# Minibinder design against a Tessaracoccus protein

The target is the mycothiol-dependent maleylpyruvate isomerase metal-binding domain-containing protein from Tessaracoccus.

Target sequence: MTNQIAEQHSALAGKLAAIAANVTDWDAPTPVQEWRARDVLAHLMGWLPGMLNGAGVELPTVEVGDDVLAAWWKHTANVQALVEDDEQVARVIDVGQGDQTLGQVLEQFYLSDLFMHRWDLAKASGQDAQWEPEVVAGMVEGMAPIAEALGASGEFGTPVVLDESHTPEERLVALIGRDPNWAPIVH

Starting binder: MKEKKYTKEEILKLGEEFHEFLRKDDIILSILFFMQFLKNKGIEPDKDDENNLEKVIKAFKEFKEILPKLLKKQKEDFIEFWLKKKEENQ

In silico complex, binder last:
Amino acid sequence: MTNQIAEQHSALAGKLAAIAANVTDWDAPTPVQEWRARDVLAHLMGWLPGMLNGAGVELPTVEVGDDVLAAWWKHTANVQALVEDDEQVARVIDVGQGDQTLGQVLEQFYLSDLFMHRWDLAKASGQDAQWEPEVVAGMVEGMAPIAEALGASGEFGTPVVLDESHTPEERLVALIGRDPNWAPIVH
Amino acid sequence: MKEKKYTKEEILKLGEEFHEFLRKDDIILSILFFMQFLKNKGIEPDKDDENNLEKVIKAFKEFKEILPKLLKKQKEDFIEFWLKKKEENQ
């Protein structure tokens, strides 16, 4: 049995760490209005331990001190150790939407969040997110019908569905509530 | 399975606290949770099928009422984390 979650997590966390290693201003604004660059990683390090510990899966919390990258590597090592345990990955838990394996929960929520927030940190630090085109295309394909249905209802006001004249990256960025042309305000 | 009954006032307060929690997060997790909610209901979105669109819209209205309860534990852990971080900044 291949442990695909462990391989995916290692790759996704490592790509985010590579962007983080080149951040020079952890107080820079991001595409998320109330977030600074440090808050992107703090968000990821904060919510996952909360969800998993609440479902009975032990995952240590990490203090995000002055060295944000060091905290990220410590958190990533904790998650990597968890997902390399095949018994833990197969463990059935309930994070509020019925029974799923730990692997399913991580793939659906955490790995997706790692991928999408890479863009936020990259934009905050003047870097290219280097989103894999095939992954972006798949996410757009899955999300666009939902956003179109919700847009038609008027119930969900933030996601924007851009048409096929836009790049897949532009379409995904809009679907997750960001401006594809976002840039920090400079005087 | 443990089920806590909430008064109307408690439900309204949870709704306010959920909105405060979302100020520190963005829409990504909400979208991901809703995608799982649709999957659990066996709904695959199809923009070209009007009956399917009605099912998605109805599911979203139901999801909005459920989401505060779904995130209750995460909210409590997030508030504790945030309070600890503010204490470190003193």
């Amino acid at each position: 049995m291949t442990n695909q979650i462990a391989e995916q997590h290692s790759a996704l966390a490592g790509k985010l760490a590579a962007i983080a290693a080149n951040v020079t201003d952890w107080d820079a604004p991001t595409p998320v209005q109330e977030w600074r660059a440090r808050d992107v990683l703090a968000h990821l390090m904060g919510w996952l331990p909360g969800m998993l510990n609440g479902a009975g899966v032990e995952l240590p919390t990490v203090e995000v001190g002055d060295d944000v990258l060091a905290a990220w590597w410590k958190h990533t090592a904790n998650v990597q150790a968890l997902v390399e345990d095949d018994e833990q990955v197969a463990r059935v838990i309930d994070v509020g939407q019925g029974d799923q394996t730990l692997g399913q929960v991580l793939e659906q929520f955490y790995l997706s969040d790692l991928f999408m927030h890479r863009w936020d940190l990259a934009k905050a630090s003047g870097q290219d997110a280097q989103w894999e085109p095939e992954v972006v295309a798949g996410m757009v394909e899955g999300m666009a019908p939902i956003a179109e249905a919700l847009g038609a209802s008027g119930e969900f006001g933030t996601p924007v569905v851009l048409d096929e004249s836009h790049t897949p990256e532009e379409r995904l960025v809009a679907l997750i509530g960001r401006d594809p042309n976002w840039a920090p305000i400079v005087h | 399975m443990k089920e806590k009954k909430y008064t109307k006032e408690e439900i309204l307060k949870l709704g306010e606290e959920f909105h405060e929690f979302l100020r520190k997060d963005d829409i990504i997790l909400s979208i991901l949770f809703f995608m799982q909610f649709l999957k659990n209901k066996g709904i695959e979105p199809d923009k070209d099928d009007e009956n399917n669109l009605e099912k998605v819209i109805k599911a979203f209205k139901e999801f909005k009422e459920i989401l505060p309860k779904l995130l209750k534990k995460q909210k409590e852990d997030f508030i504790e984390f945030w309070l600890k971080k503010k204490e470190e900044n003193q």

All structures are computed rather than measured, as is every verdict on whether a mutation strengthens, weakens or maintains binding.

Step 1. The starting binder, the first parent sequence, receives I to M at position 31, K to H at 64 and K to E at 73. Predicted affinity holds about level, and the parent stays. In a shifted pose, binder M31 touches target I146 as well as M143, while position 64 loses its salt bridge to target E155. The gain and loss may offset each other.

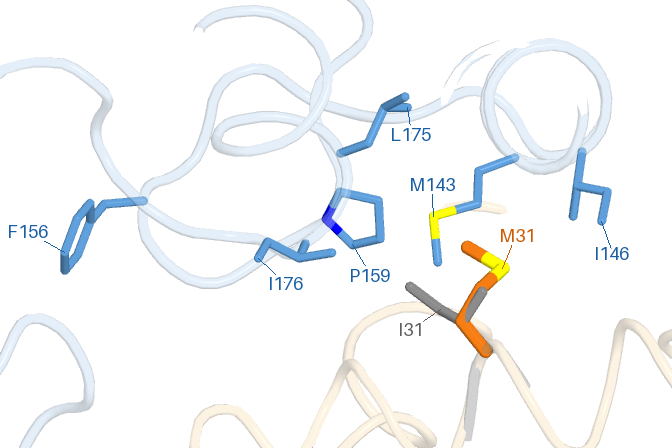
I to M at position 31 near target M143 and I146, with the old side chain gray, the new one orange and target residues blue. These views use one predicted model apiece and draw its polar contacts as dashes; some don't hold up in repeat predictions, and the text doesn't count them.

Step 2. L to F at position 29, L to I at 32 and K to R at 73 are predicted to be damaging. In the parent sequence, L29 rests against target W47 and D113, and L32 against target F109 and S112. The variant cannot be placed reliably, which may mean that these sites are sensitive to shape as well as hydrophobicity.

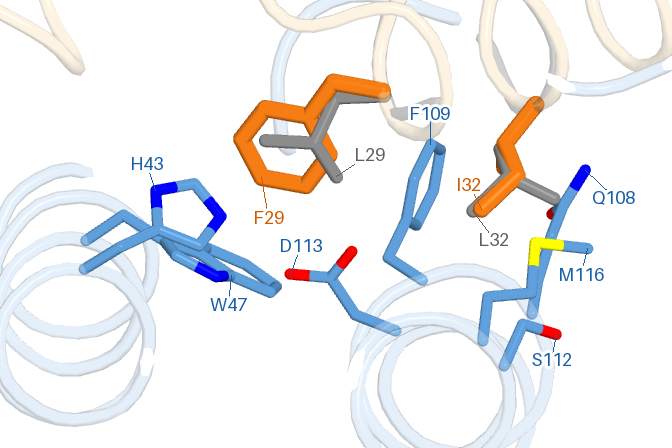
L to F at position 29 and L to I at 32, near target W47, F109, S112 and D113.

Step 3. With I to L at position 27 and F to K at 33, predicted affinity falls. Binder I27 lies against target T158, P159 and I176, and binder F33 against target M51 and F109. No dependable pose emerges for the variant, but burying a charge beside methionine and phenylalanine is a plausible cost.

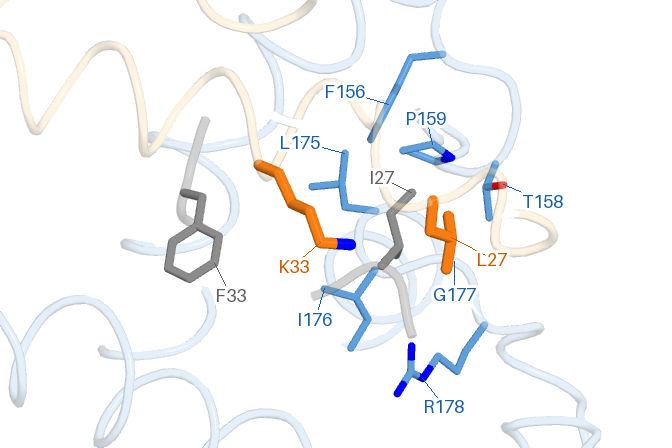
I to L at position 27 and F to K at 33, overlaid on the parent's pose, with target T158, P159 and I176.

Step 4. K to V at position 24 and L to Y at 53 are predicted to be tolerated, and the parent sequence is unchanged. As the pose shifts, binder V24 finds target V32. Binder Y53 loses the leucine's contact with target A149, but binder I57 picks it up, perhaps compensating.

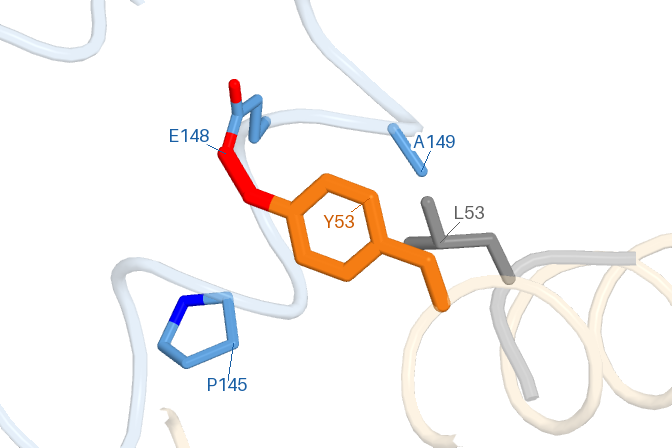
L to Y at position 53, near target P145, E148 and A149.

Step 5. K to E at position 24, F to Y at 81 and W to E at 82 make the design more likely to bind, by the model. None of the old side chains holds a steady contact, and of the new ones only Y81 does, against target N53. Tyrosine may suit this polar neighbor, though its effect is not isolated. All three mutations enter the parent sequence.

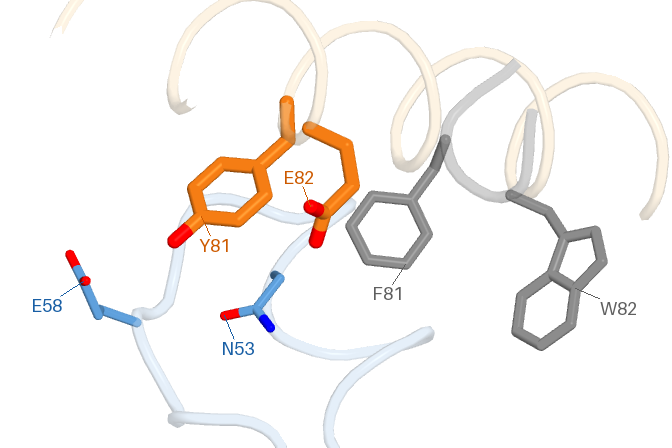
F to Y at position 81 and W to E at 82, with the old binder overlaid on the new pose near target N53 and E58.

Step 6. After L to A at position 29, M to Q at 35 and D to E at 77, predicted affinity falls. Binder A29 no longer reaches target W47 or D113, and binder Q35 keeps target I146 but loses G142 and M143. The pose shifts, and position 77 moves from target G54 to G50. Reduced hydrophobic packing by the binder's second helix is a likely cause.

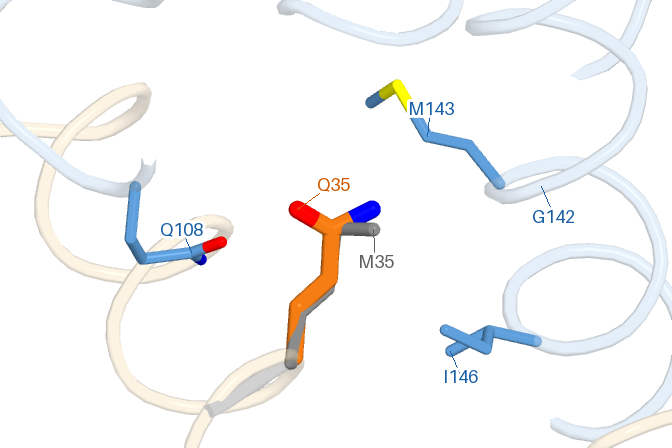
M to Q at position 35, near target G142, M143 and I146.

Step 7. H to L at position 19, Q to L at 36 and K to H at 47 are predicted to be strongly damaging. Binder L36 keeps the glutamine's packing partners but cannot hydrogen bond to target Q100. Meanwhile, binder L19 adds target V160, and binder H47 gains a hydrogen bond to target E148. These contacts do not readily explain so large a drop.

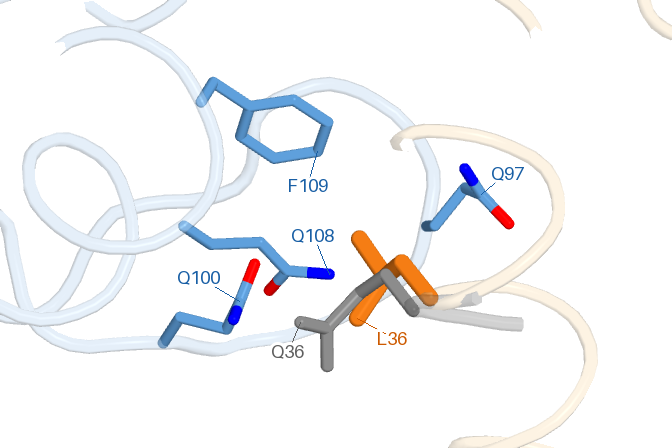
Q to L at position 36, near target Q97, Q100 and F109.

Step 8. With L to K at position 14 and L to F at 53, predicted affinity rises. Binder K14 hydrogen bonds to target T61, where leucine had no steady partner, and the broader F53 covers target E148 as well as A149. A salt bridge also appears between binder K85 and target E58. Any of these could contribute, and both mutations are carried forward.

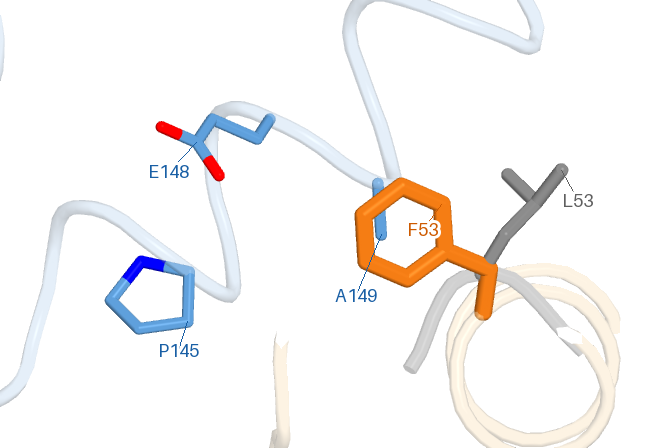
L to F at position 53, near target P145, E148 and A149.

Step 9. I to Q at position 28 and L to E at 38 leave the design far less likely to bind, by the model. In the parent sequence, I28 nestles among target M116, I176 and R178, and L38 meets target I146. The variant has no trustworthy pose. Polar side chains probably fit poorly on these largely nonpolar patches.

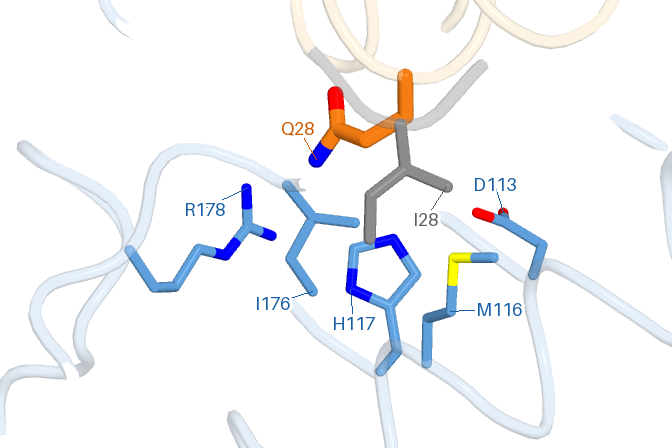
I to Q at position 28, overlaid on the parent's pose near target M116, I176 and R178.

Step 10. D to K at position 46 and Q to M at 74 are predicted to be advantageous. Position 74 trades a hydrogen bond to the backbone of target V95 for packing against target M51 and V95, natural partners for methionine. Binder K46 only grazes target P145, but neighboring K47 gains a salt bridge to target E164. These gains apparently outweigh binder D48 approaching the like-charged target E148. Both mutations join the parent sequence.

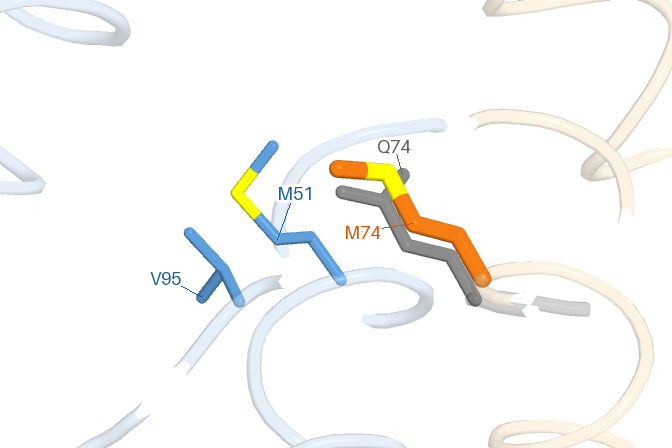
Q to M at position 74, near target M51 and V95.

Step 11. Following L to D at position 22, D to P at 26 and K to A at 46, predicted affinity falls sharply. Position 22 loses target W47, and position 26 its faint contact with target H43. Binder F18 also leaves target M51, and binder F21 loses target A42 and a backbone hydrogen bond to H43. The new charge or the rigid proline may unsettle the adjoining first helix.

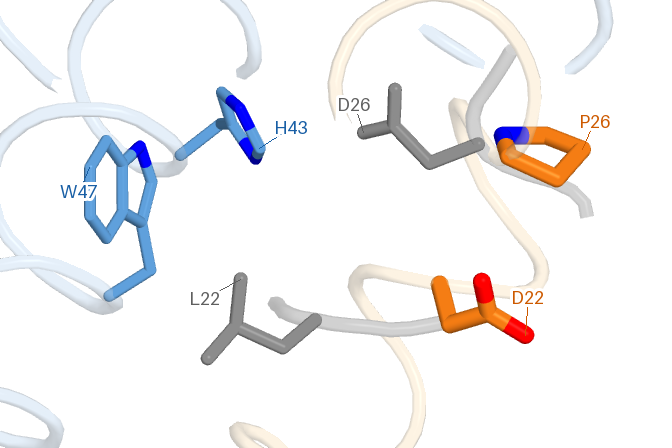
L to D at position 22 and D to P at 26, near target H43 and W47.

Step 12. K to D at position 14 and L to K at 32 are predicted to be severely damaging. Position 14 gives up what is now only a marginal contact with target T61. Binder K32 retains target F109 but loses S112, and binder I28, Q36 and M74 each lose some packing. A charge in the leucine's site seems the likelier cause.

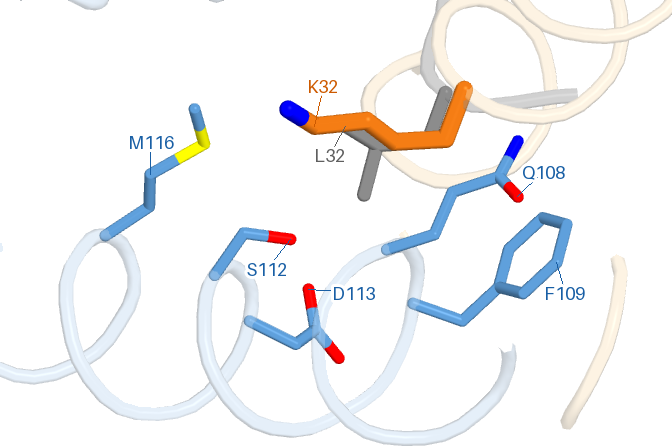
L to K at position 32, near target Q108, F109 and S112.

Step 13. With F to S at position 21, D to Y at 26 and L to E at 38, binding is much less likely, by the model. The parent's F21 spans target A42, H43, G46 and W47, a surface serine is too small to cover. No reliable pose shows the new contacts. As in step 9, placing glutamate beside target I146 is also suspect.

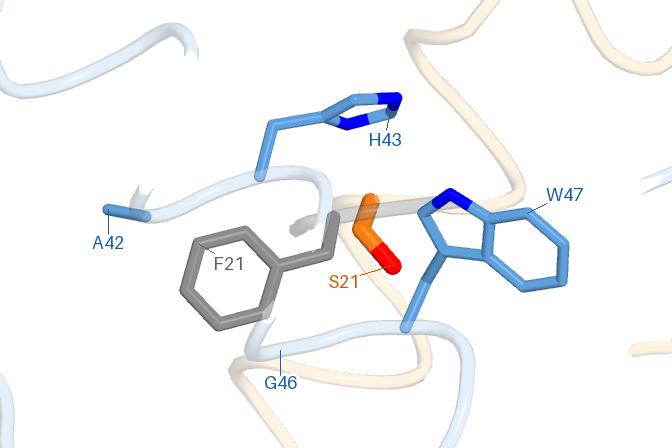
F to S at position 21, overlaid on the parent's pose near target A42, H43, G46 and W47.

Step 14. F to L at position 37 and D to N at 77 lower predicted affinity. Position 37 still brushes target Q97 and position 77 still rests on target G54, so the local contacts offer no explanation. Farther away, binder F18 loses target W47, G50 and M51, which may matter more.

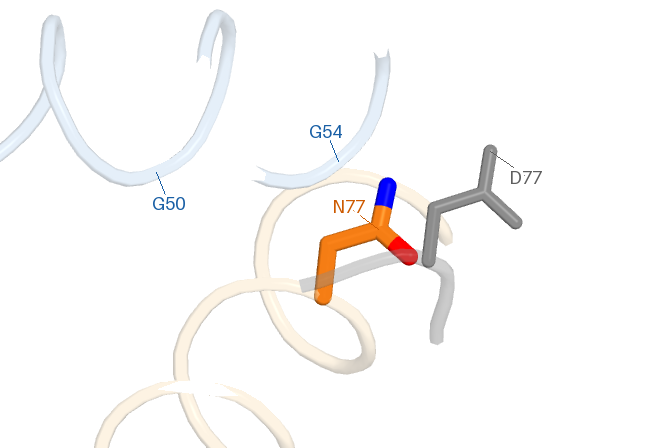
D to N at position 77, near target G50 and G54.

Step 15. F to Q at position 21, Q to L at 36 and N to Q at 40 are predicted to be tolerated, without replacing the parent sequence. Binder Q21 keeps target H43 and W47, hydrogen bonding to the histidine. Binder Q40 preserves the backbone bond to target Q97 and adds packing there. Binder L36 again loses the bond to target Q100, so that loss alone is unlikely to explain step 7, unless it is offset here.

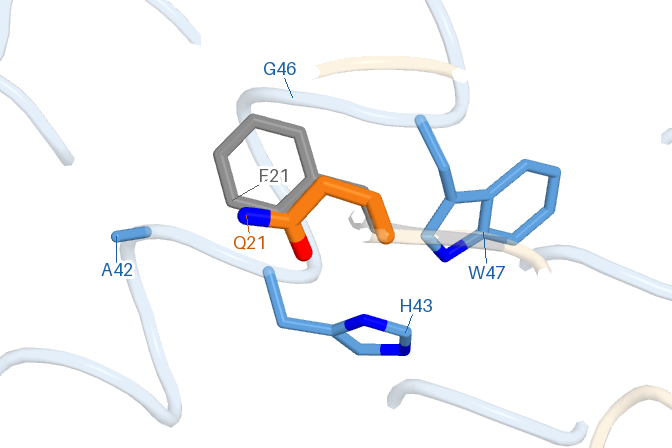
F to Q at position 21, near target H43 and W47.

Step 16. F to Y at position 21, K to M at 46 and F to W at 53 leave predicted affinity about the same, and the parent stays. Binder Y21 reproduces the phenylalanine's contacts, while binder W53 keeps target A149 and exchanges E148 for A152. The salt bridge to target E164 and the like-charge approach to target E148 both disappear, possibly cancelling out.

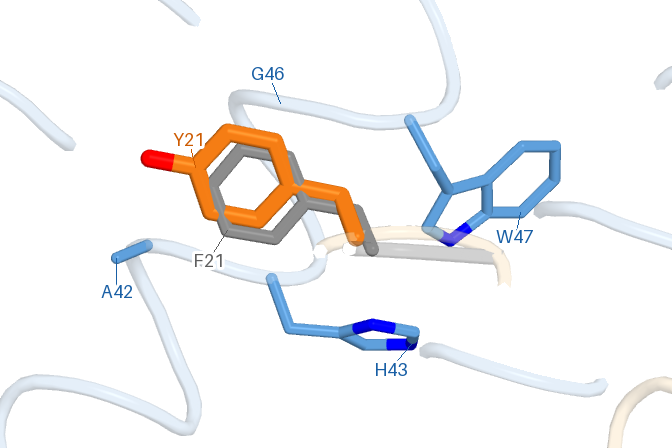
F to Y at position 21, near target A42, H43, G46 and W47.

Step 17. With L to Y at both positions 22 and 32, predicted affinity falls steeply. Binder Y32 adds packing against target Q108 and M116, but the pose shifts. Position 22 loses target W47, and binder F18 loses target W47, G50 and M51. The larger rings may push the first helix off its site.

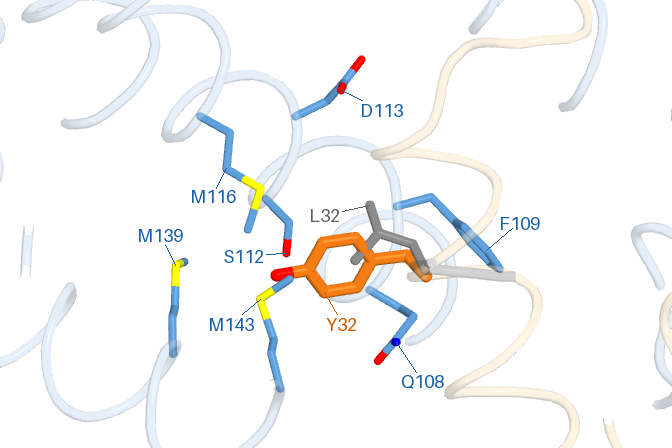
L to Y at position 32, near target Q108, F109, S112 and M116.

The best design is the parent sequence formed at step 10, carrying the mutations of steps 5, 8 and 10. Its predicted affinity is far above the starting binder's, and its interface is modelled with confidence.

Final binder: MKEKKYTKEEILKKGEEFHEFLREDDIILSILFFMQFLKNKGIEPKKDDENNFEKVIKAFKEFKEILPKLLKKMKEDFIEYELKKKEENQ

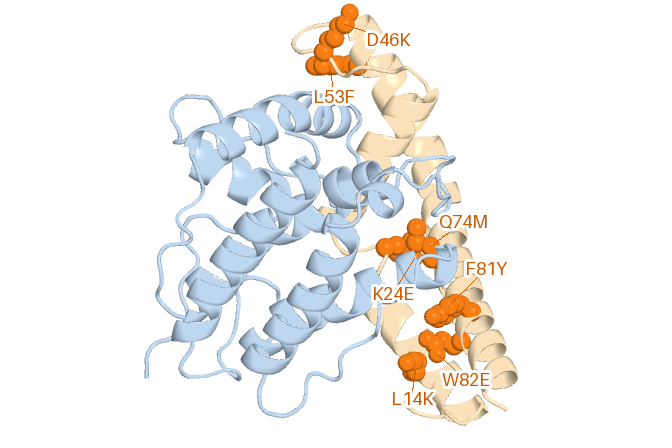
The final complex, with the target pale blue, the binder pale orange and side chains that differ from the start as orange spheres.

The predictions favor a hydrophobic face on the binder's second helix, although mutations always come in groups and each position's role is inferred. Binder I27 and I28 cover target I176, L29 meets target W47, and L32 and F33 meet target F109. Binder I31, F34, M35 and L38 cover the patch at target M143 and I146. Alongside, binder F18, F21 and L22 gather around target W47. Position 21 accepts tyrosine or glutamine in the combinations tried, and the hydrogen bond from binder Q36 to target Q100 appears dispensable in at least one setting.

On the third helix, the predictions favor phenylalanine at 53 over target A149, methionine at 74 against target M51 and V95, and tyrosine at 81 beside target N53. Binder lysines at 47, 64 and 85 pair with target glutamates. The predictions argue against charged or polar replacements at binder positions 22, 28, 33, 35 and 38, against the substitutes tried for leucine at 29 and 32, and against changes that pull binder F18 away from the target.